# Mutating a nanobody against a bacterial HTH domain-containing protein

The target is an HTH domain-containing protein from bacteria.

Target sequence: MPPNKVQEEELEAMRKALRVPRTVPQLVKILGVTRRTVYNHLARLAAAGDNVIRVGITRPTKYQIQNLEKSGPPKNTK

Starting nanobody, numbered sequentially along the chain: EVQLVESGGGVVQPGGSLRLSCAASGSIFEYYLNAWYRQAPGKQRELVALIMDPGATWSADSVKGRFTISRVNAKDTVYLQMNSLRPEDTALYYCYMQENSYYGSRQYWGQGTLVTVSS

In silico complex, binder last:
Amino acid sequence: MPPNKVQEEELEAMRKALRVPRTVPQLVKILGVTRRTVYNHLARLAAAGDNVIRVGITRPTKYQIQNLEKSGPPKNTK
Amino acid sequence: EVQLVESGGGVVQPGGSLRLSCAASGSIFEYYLNAWYRQAPGKQRELVALIMDPGATWSADSVKGRFTISRVNAKDTVYLQMNSLRPEDTALYYCYMQENSYYGSRQYWGQGTLVTVSS
């Protein structure tokens, strides 16, 4: 299903929150959404081209968006 | 260093199925995100589906309900099950992986496997 207006607003709020490392419970609280929704939004942000990274290798898992100058292959090249 | 090798592409009739595989070789530090992209002639490359730890998935609306991405870490392999194939699914399909480590993120691309859907 394509994201609706509410989902788009939630994605943007999550993008802003992920400027610093956050755990899933923190994102649940910040956004007022379920854990399942947080994970779906992480995948949607990655799909939109945001560089969603997992911070560290220990629990609790934290996520962050790091803006890399050139991540992945060039998109939208001729 | 990791190399990604796609397989499973081919020619199939509309309505048919194919399963693409993407095997990773080399030492993988930590699995995080795998994806499939496709590029049809004359079109821009588009993300088809992705999977990320802890198993969250996403797929493009154009393939939702027909394509399923999965990953078997014990085999270092990512799959794309493609059902109910249509001519518009014809494209070169690329495997992508993002590996995370405490030294940073590494990104890998395969060379692509061709899928042709025609009668």
């Amino acid at each position: 299903m394509p994201p609706n207006k509410v989902q788009e607003e939630e994605l943007e709020a999550m993008r802003k929150a992920l400027r610093v490392p956050r755990t899933v419970p923190q994102l649940v609280k910040i956004l007022g959404v379920t854990r399942r929704t947080v994970y779906n939004h992480l995948a949607r942000l990655a799909a939109a081209g945001d560089n969603v990274i997992r911070v560290g290798i220990t629990r609790p898992t934290k996520y962050q968006i790091q803006n890399l100058e050139k991540s992945g292959p060039p998109k939208n090249t001729k | 260093e990791v190399q990604l090798v796609e397989s499973g592409g081919g020619v199939v009739q509309p309505g048919g199925s194919l399963r693409l595989s993407c095997a990773a070789s080399g030492s993988i530090f930590e699995y995080y995100l795998n994806a499939w992209y496709r590029q049809a002639p004359g079109k821009q490359r588009e993300l088809v589906a992705l999977i990320m730890d802890p198993g969250a998935t996403w797929s493009a609306d154009s393939v939702k309900g027909r394509f399923t991405i999965s990953r078997v870490n014990a085999k270092d392999t990512v799959y794309l099950q493609m059902n109910s194939l249509r001519p518009e699914d014809t494209a070169l399909y690329y495997c992508y992986m993002q590996e995370n480590s405490y030294y940073g993120s590494r990104q890998y691309w395969g060379q692509g496997t061709l899928v042709t859907v025609s009668s």

All structures and changes in binding described here are computed predictions, not measurements.

## L50I+T57P+Q107I

In the starting nanobody, the first parent sequence, L50 rests on target helix residues A43, A46 and A47, T57 grazes target A43, and Q107 lies against target S71. The mutant comes out behind in the prediction and is dropped. It cannot be placed reliably on the target, so contacts offer no explanation.

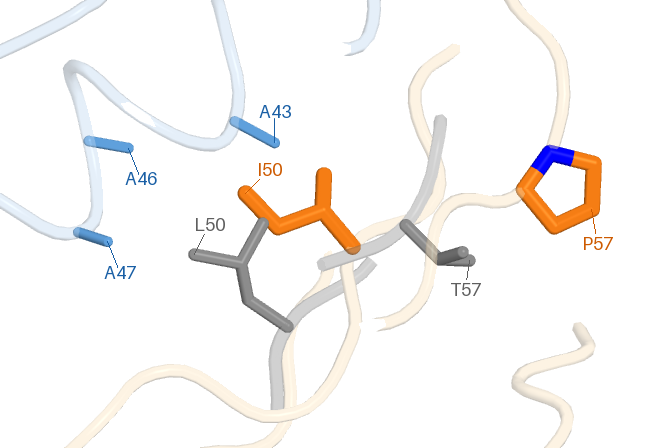
L50I+T57P beside target A43, A46 and A47, with old side chains gray, new ones orange and target residues blue. Dashes in these pictures mark polar contacts in a single prediction; the text follows the consensus of the predictions, so the two can differ.

## L50F+D53S

Both mutations fall in CDR2, where L50 covers the target's helical alanines and D53 forms a salt bridge with target R54. Predicted affinity is lower, and the binding position is uncertain. Added bulk, lost charge or both may be responsible.

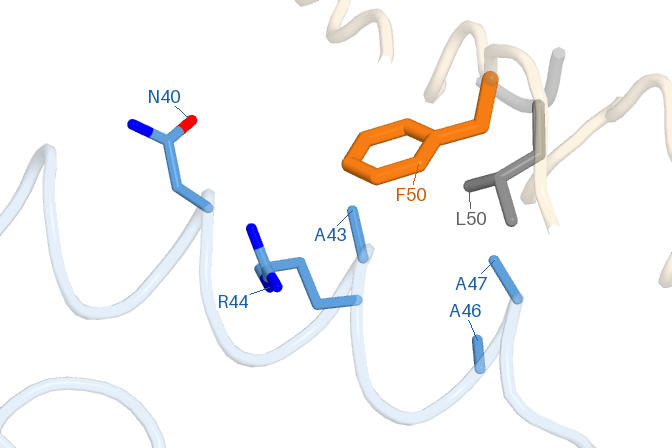
L50F with target N40, A43, R44, A46 and A47.

## E30G+P54G+N100P

Binder E30 pairs with target R54, which binder N100 brushes, while binder P54 leans on target Y39. This mutant underperforms in silico. No dependable complex emerges; glycine and proline alter backbone freedom, so the loops may change shape.

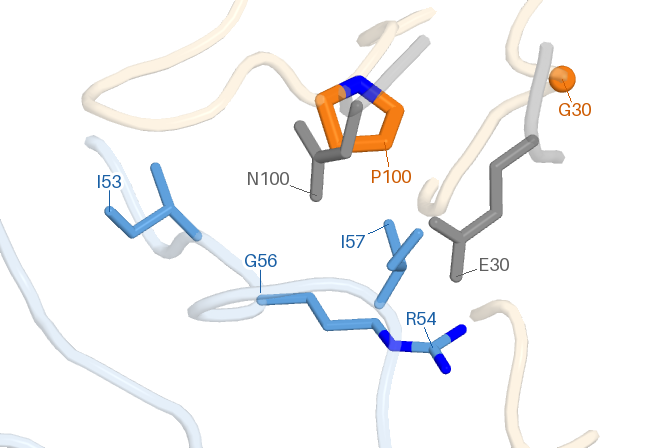
E30G+N100P near target I53, R54, G56 and I57.

## E30Y+Q98V+N100L

Binder E30 and N100 sit by target R54, and Q98 in CDR3 hydrogen-bonds to target N51. By the model, the mutant is less likely to bind, so the parent sequence stands. Its placement is unresolved, but the new side chains cannot reproduce the salt bridge or the glutamine's hydrogen bond, a plausible cost.

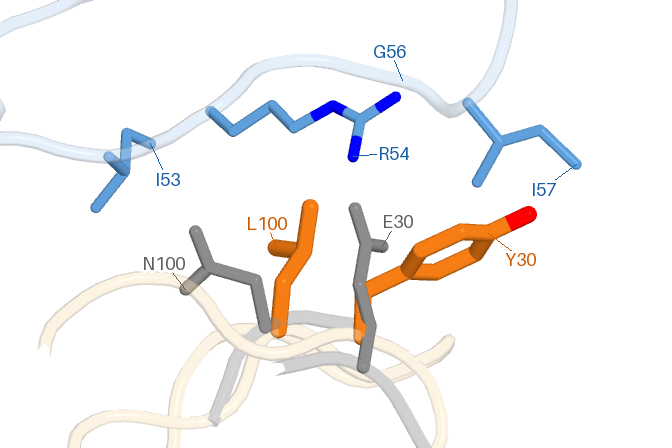
E30Y+N100L near target I53, R54, G56 and I57.

## E30D+Y32F+Q107R

In CDR1, E30 makes its salt bridge to target R54, while Y32 lies along target strand residues V52, I53 and R54 and hydrogen-bonds to the V52 backbone. Binder Q107 meets target S71. The mutant comes out ahead in the prediction and becomes the parent sequence.

D30 keeps the salt bridge. F32 gives up the hydrogen bond but adds target Y63 to its packing, suggesting that a nonpolar ring suits this patch. R107 only skims target S71 and G72, and binder W109 leaves target P73. No single mutation can be credited.

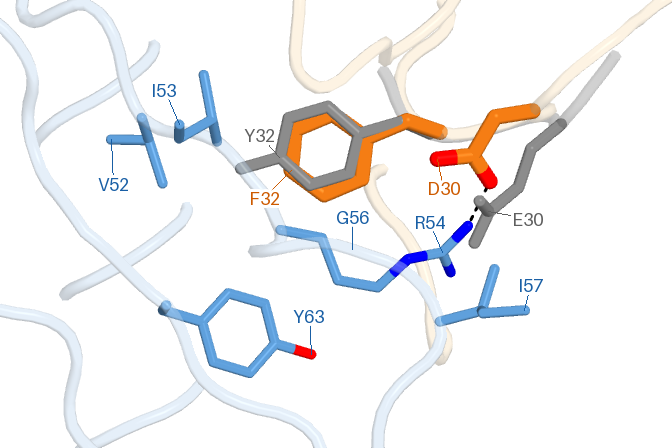
E30D+Y32F with target V52, I53, R54 and Y63.

## L33I

L33 in CDR1 has only a glancing contact with target A46. Predicted affinity is higher with isoleucine, which is carried forward. I33 lightly touches target A46 and V52, and the backbone of binder Y31 gains a hydrogen bond to target R54. The β-branched side chain may therefore act by positioning the loop.

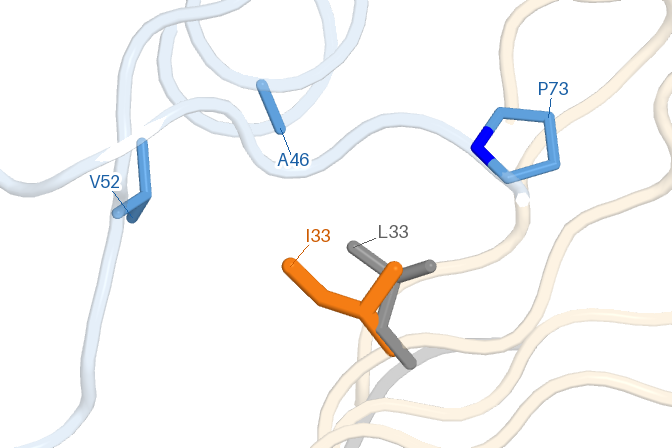
L33I with target A46, V52 and P73.

## Y31F+R106F

Binder Y31 bonds to target R54 through its backbone, while R106 in CDR3 has no lasting target contact. The mutant is predicted to bind more weakly and is set aside. Neither phenylalanine engages the target steadily, although binder Y96 reaches target P73. The missing backbone bond may contribute.

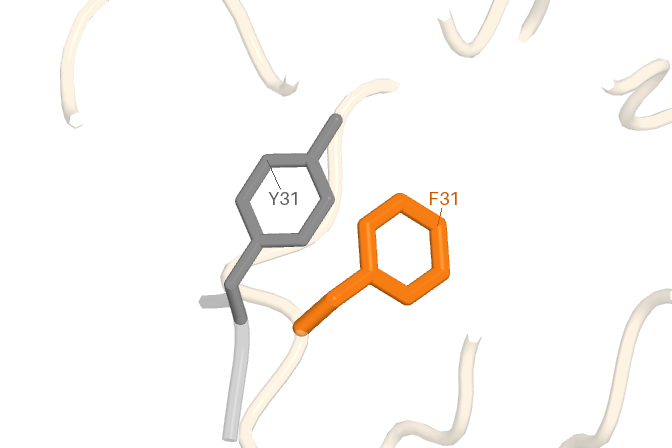
Y31F, with no target residue near enough to draw.

## F32L+L50F

Binder F32 covers target V52, I53, R54 and Y63, and binder L50 sits on target A43 and A46. This pair falls far behind in the prediction. The nanobody docks differently: L32 keeps the same partners, but F50 meets target Y39, N40 and A43. The ring may not fit where leucine does.

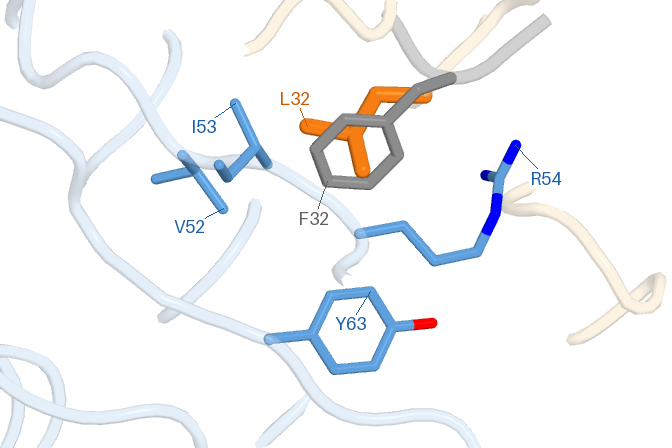
F32L against target V52, I53, R54 and Y63.

## P54G+W58Y+E99G

In CDR2, P54 rests on target Y39 and W58 on target R44 and A47; binder E99 has no regular partner. The mutant underperforms the parent sequence in silico. Neither glycine holds a contact, and Y58 retains only A47. Binder M52 loses target V52, while binder Y96 gains target P73. Thinner packing on the helix is a possible cause.

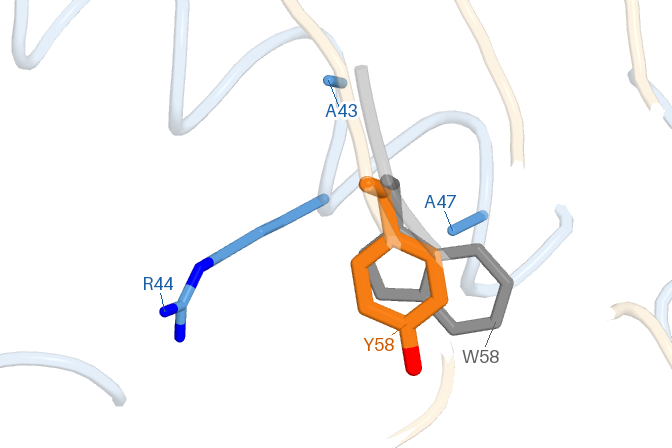
W58Y beside target A43, R44 and A47.

## L50R+A56G

Binder L50 contacts target A43 and A46, and binder A56 contacts target Y39. Predicted affinity is far lower, and the model finds no trustworthy arrangement. Burying a long, charged arginine against alanines is probably costly, though A56G may share the blame.

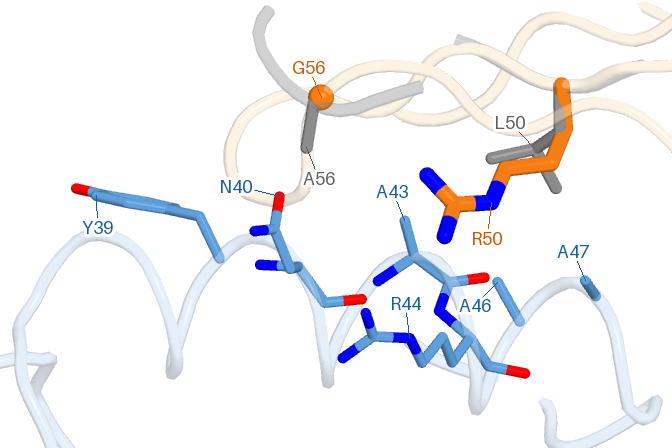
L50R+A56G laid onto the parent's pose, near target Y39, A43, A46 and A47.

## Y31F

Binder Y31, whose backbone bonds to target R54, now changes alone. The mutant is less likely to bind, by the model, so tyrosine stays. F31 has no persistent target contact, while binder R107 settles on target S71. The mutation removes a hydroxyl, yet the bond lost belongs to the backbone, which suggests an indirect effect on loop shape.

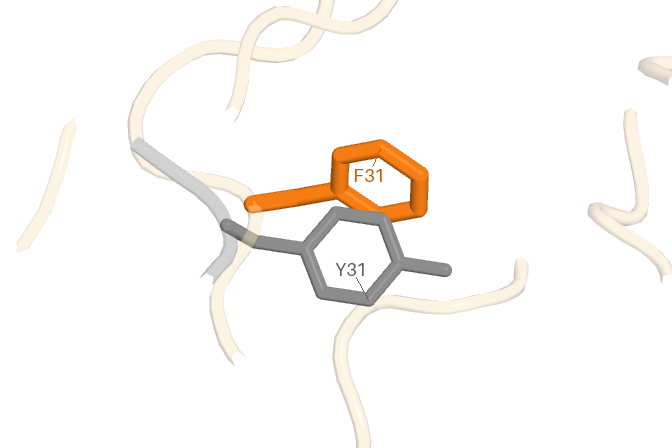
Y31F, with no target residue within drawing range.

## Y31F+W58Y+G104R

Binder Y31 bonds to target R54, binder W58 covers target R44 and A47, and G104 in CDR3 lacks a steady partner. The combination comes out behind in the prediction. Y58 keeps both helix contacts, but neither F31 nor R104 holds on to the target. Y31F, unfavorable alone, could account for the result.

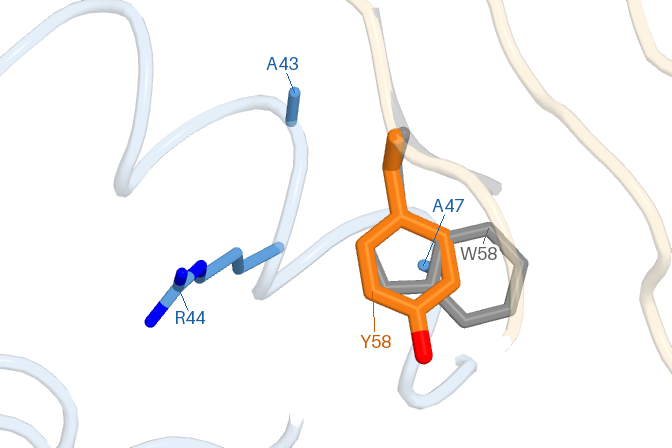
W58Y with target A43, R44 and A47.

## D30G+F32Y+N100S

Target R54 forms a salt bridge with binder D30 and packs against binder N100, while binder F32 spans the target strand and Y63. Weaker binding is predicted, and the parent sequence is retained.

The nanobody shifts, picking up target M1, P73 and P74. Y32 regains the bond to the target V52 backbone but loses Y63. G30 hardly reaches R54, S100 disengages, and the binder Y31 backbone bond disappears, so a looser hold around R54 may explain the outcome.

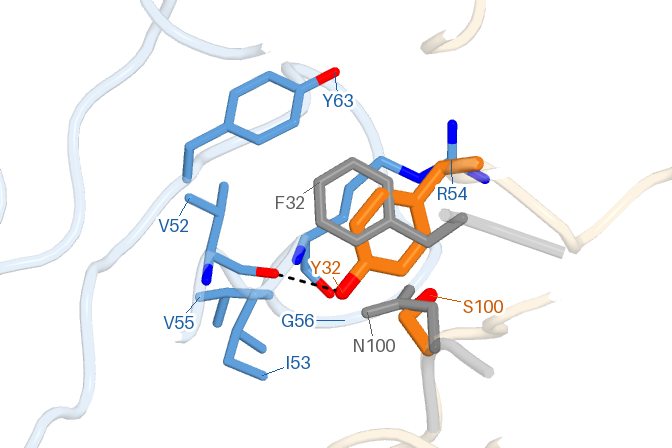
F32Y+N100S with target V52, I53, R54, G56 and Y63.

## L50F

Binder L50, seated against A43 and A46 on the target helix, is the only residue changed here. Predicted affinity is far lower, so leucine stays. The model cannot settle on a position for this mutant, leaving the contacts of F50 unknown. A likely reason is that the larger, rigid ring does not fit the space leucine fills against the helix, which may also have hurt L50F+D53S and F32L+L50F.

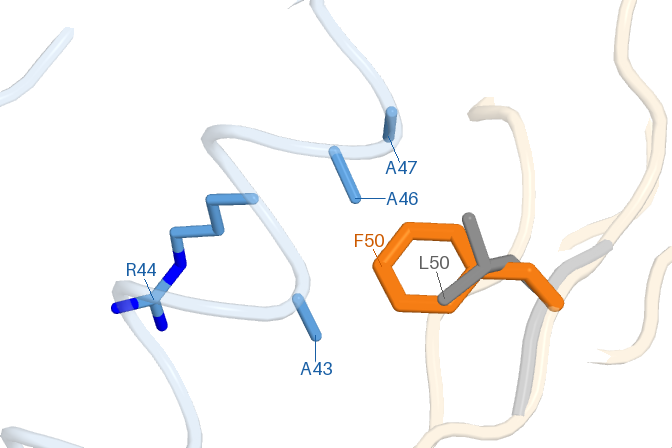
L50F laid onto the parent's pose, beside target A43, R44, A46 and A47.

## D30L+S105N

Binder D30 pairs with the charge of target R54, and S105 in CDR3 just brushes target I53. The mutant is predicted to bind far more tightly and becomes the parent sequence.

L30 exchanges the salt bridge for packing against target loop residue I57. N105 lies on I53 and hydrogen-bonds to the R54 backbone. Binder Y102 also reaches I57, and the binder D53 backbone bonds to R54, although binder M52 loses target V52. Nonpolar cover for I57 and the longer reach of asparagine may both help, but their shares are unknown.

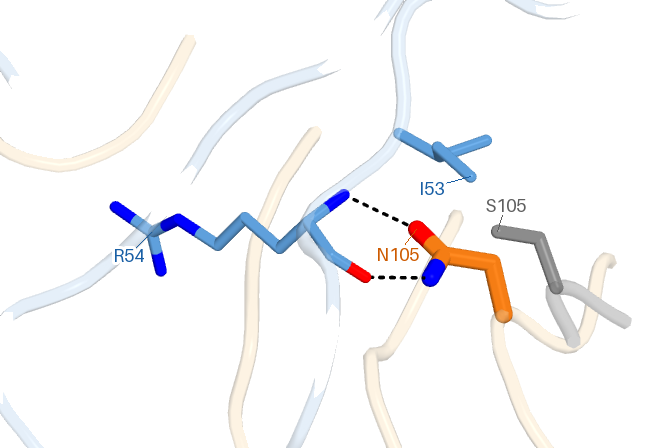
S105N beside target I53 and R54.

## F32W+N100T

Binder F32 occupies the patch around target V52 and Y63. Binder N100 rests on target R54 and now hydrogen-bonds to the target G56 backbone. The mutant underperforms by a wide margin in silico and is discarded.

W32 keeps the same neighbors, but T100 lacks the G56 bond. Binder Y31 and D53 lose their backbone bonds to R54, and D53 its packing there. Either the larger ring or the branched threonine could disturb this network.

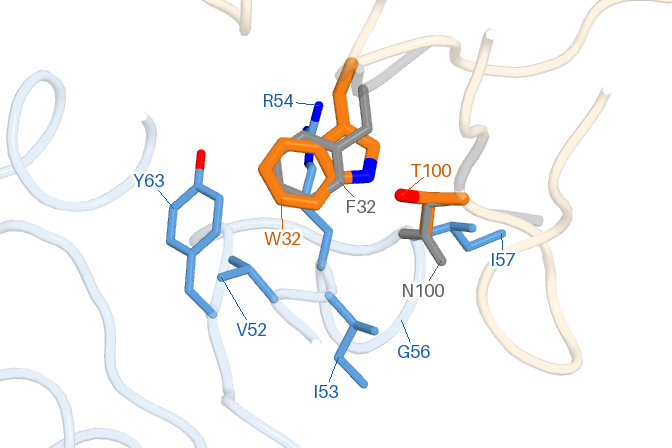
F32W+N100T among target V52, I53, R54, G56 and Y63.

## F32S+L50M+S101L

Binder F32 lies on the target strand and Y63, binder L50 meets target A43 and A46, and S101 in CDR3 grazes target I57. By the model, this mutant is much less likely to bind, and it is not kept.

In a shifted pose, S32 scarcely touches target R54, while M50 keeps both alanines. L101 contacts target I53 and V55 and bonds backbone to backbone with R54. Binder Y31 and I33 gain packing, but binder L30, M52 and D53 lose contacts. Removing the aromatic ring plausibly costs more than the rearrangement recovers.

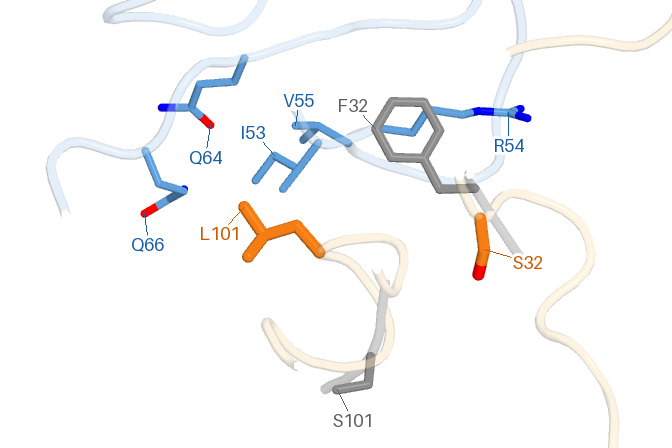
F32S+S101L near target I53, R54 and V55, with the parent laid onto the new pose.

## The resulting design: E30L+Y32F+L33I+S105N+Q107R

The best design comes out far ahead of the start in the prediction, with a confidently modelled interface.

Final sequence: EVQLVESGGGVVQPGGSLRLSCAASGSIFLYFINAWYRQAPGKQRELVALIMDPGATWSADSVKGRFTISRVNAKDTVYLQMNSLRPEDTALYYCYMQENSYYGNRRYWGQGTLVTVSS

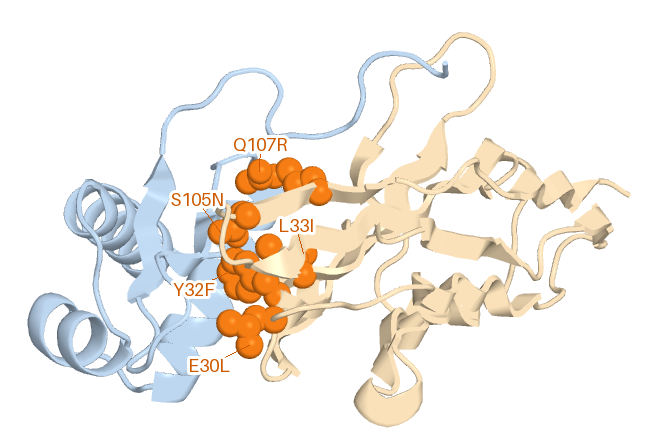
The whole final complex, with the target pale blue, the binder pale orange and side chains that differ from the start as orange spheres.

## What this target wants from a binder

Along the target strand from V52 to R54, the predictions favor nonpolar packing combined with hydrogen bonds involving the backbone. Binder F32 covers the strand and target Y63; mutants replacing it with leucine, tyrosine, tryptophan or serine all trail, though each carries other mutations. Binder Q98, N105 and N100 offer amide side chains to the backbone of target V52, R54 and G56, respectively.

Target R54 is the hub, also taking a salt bridge from binder D53 and backbone bonds from binder Y31 and D53. Single mutations support tyrosine at binder position 31 and isoleucine at 33, probably for loop shape. Position 30 need not be acidic: alongside N105, a leucine against target I57 is favored. Binder R107 ends up hydrogen-bonded to target N51.

On the target helix, the predictions favor a close nonpolar fit: binder L50 on target A43 and A46, M52 on target L42 and A43, P54 and A56 on target Y39, and L47 and W58 around target A47.

The clearest mutations to avoid are L50F and Y31F, each of which lowers predicted affinity alone. Combined mutants also argue, less directly, against a charge at binder position 50, glycines at contacting loop positions, and replacing N100.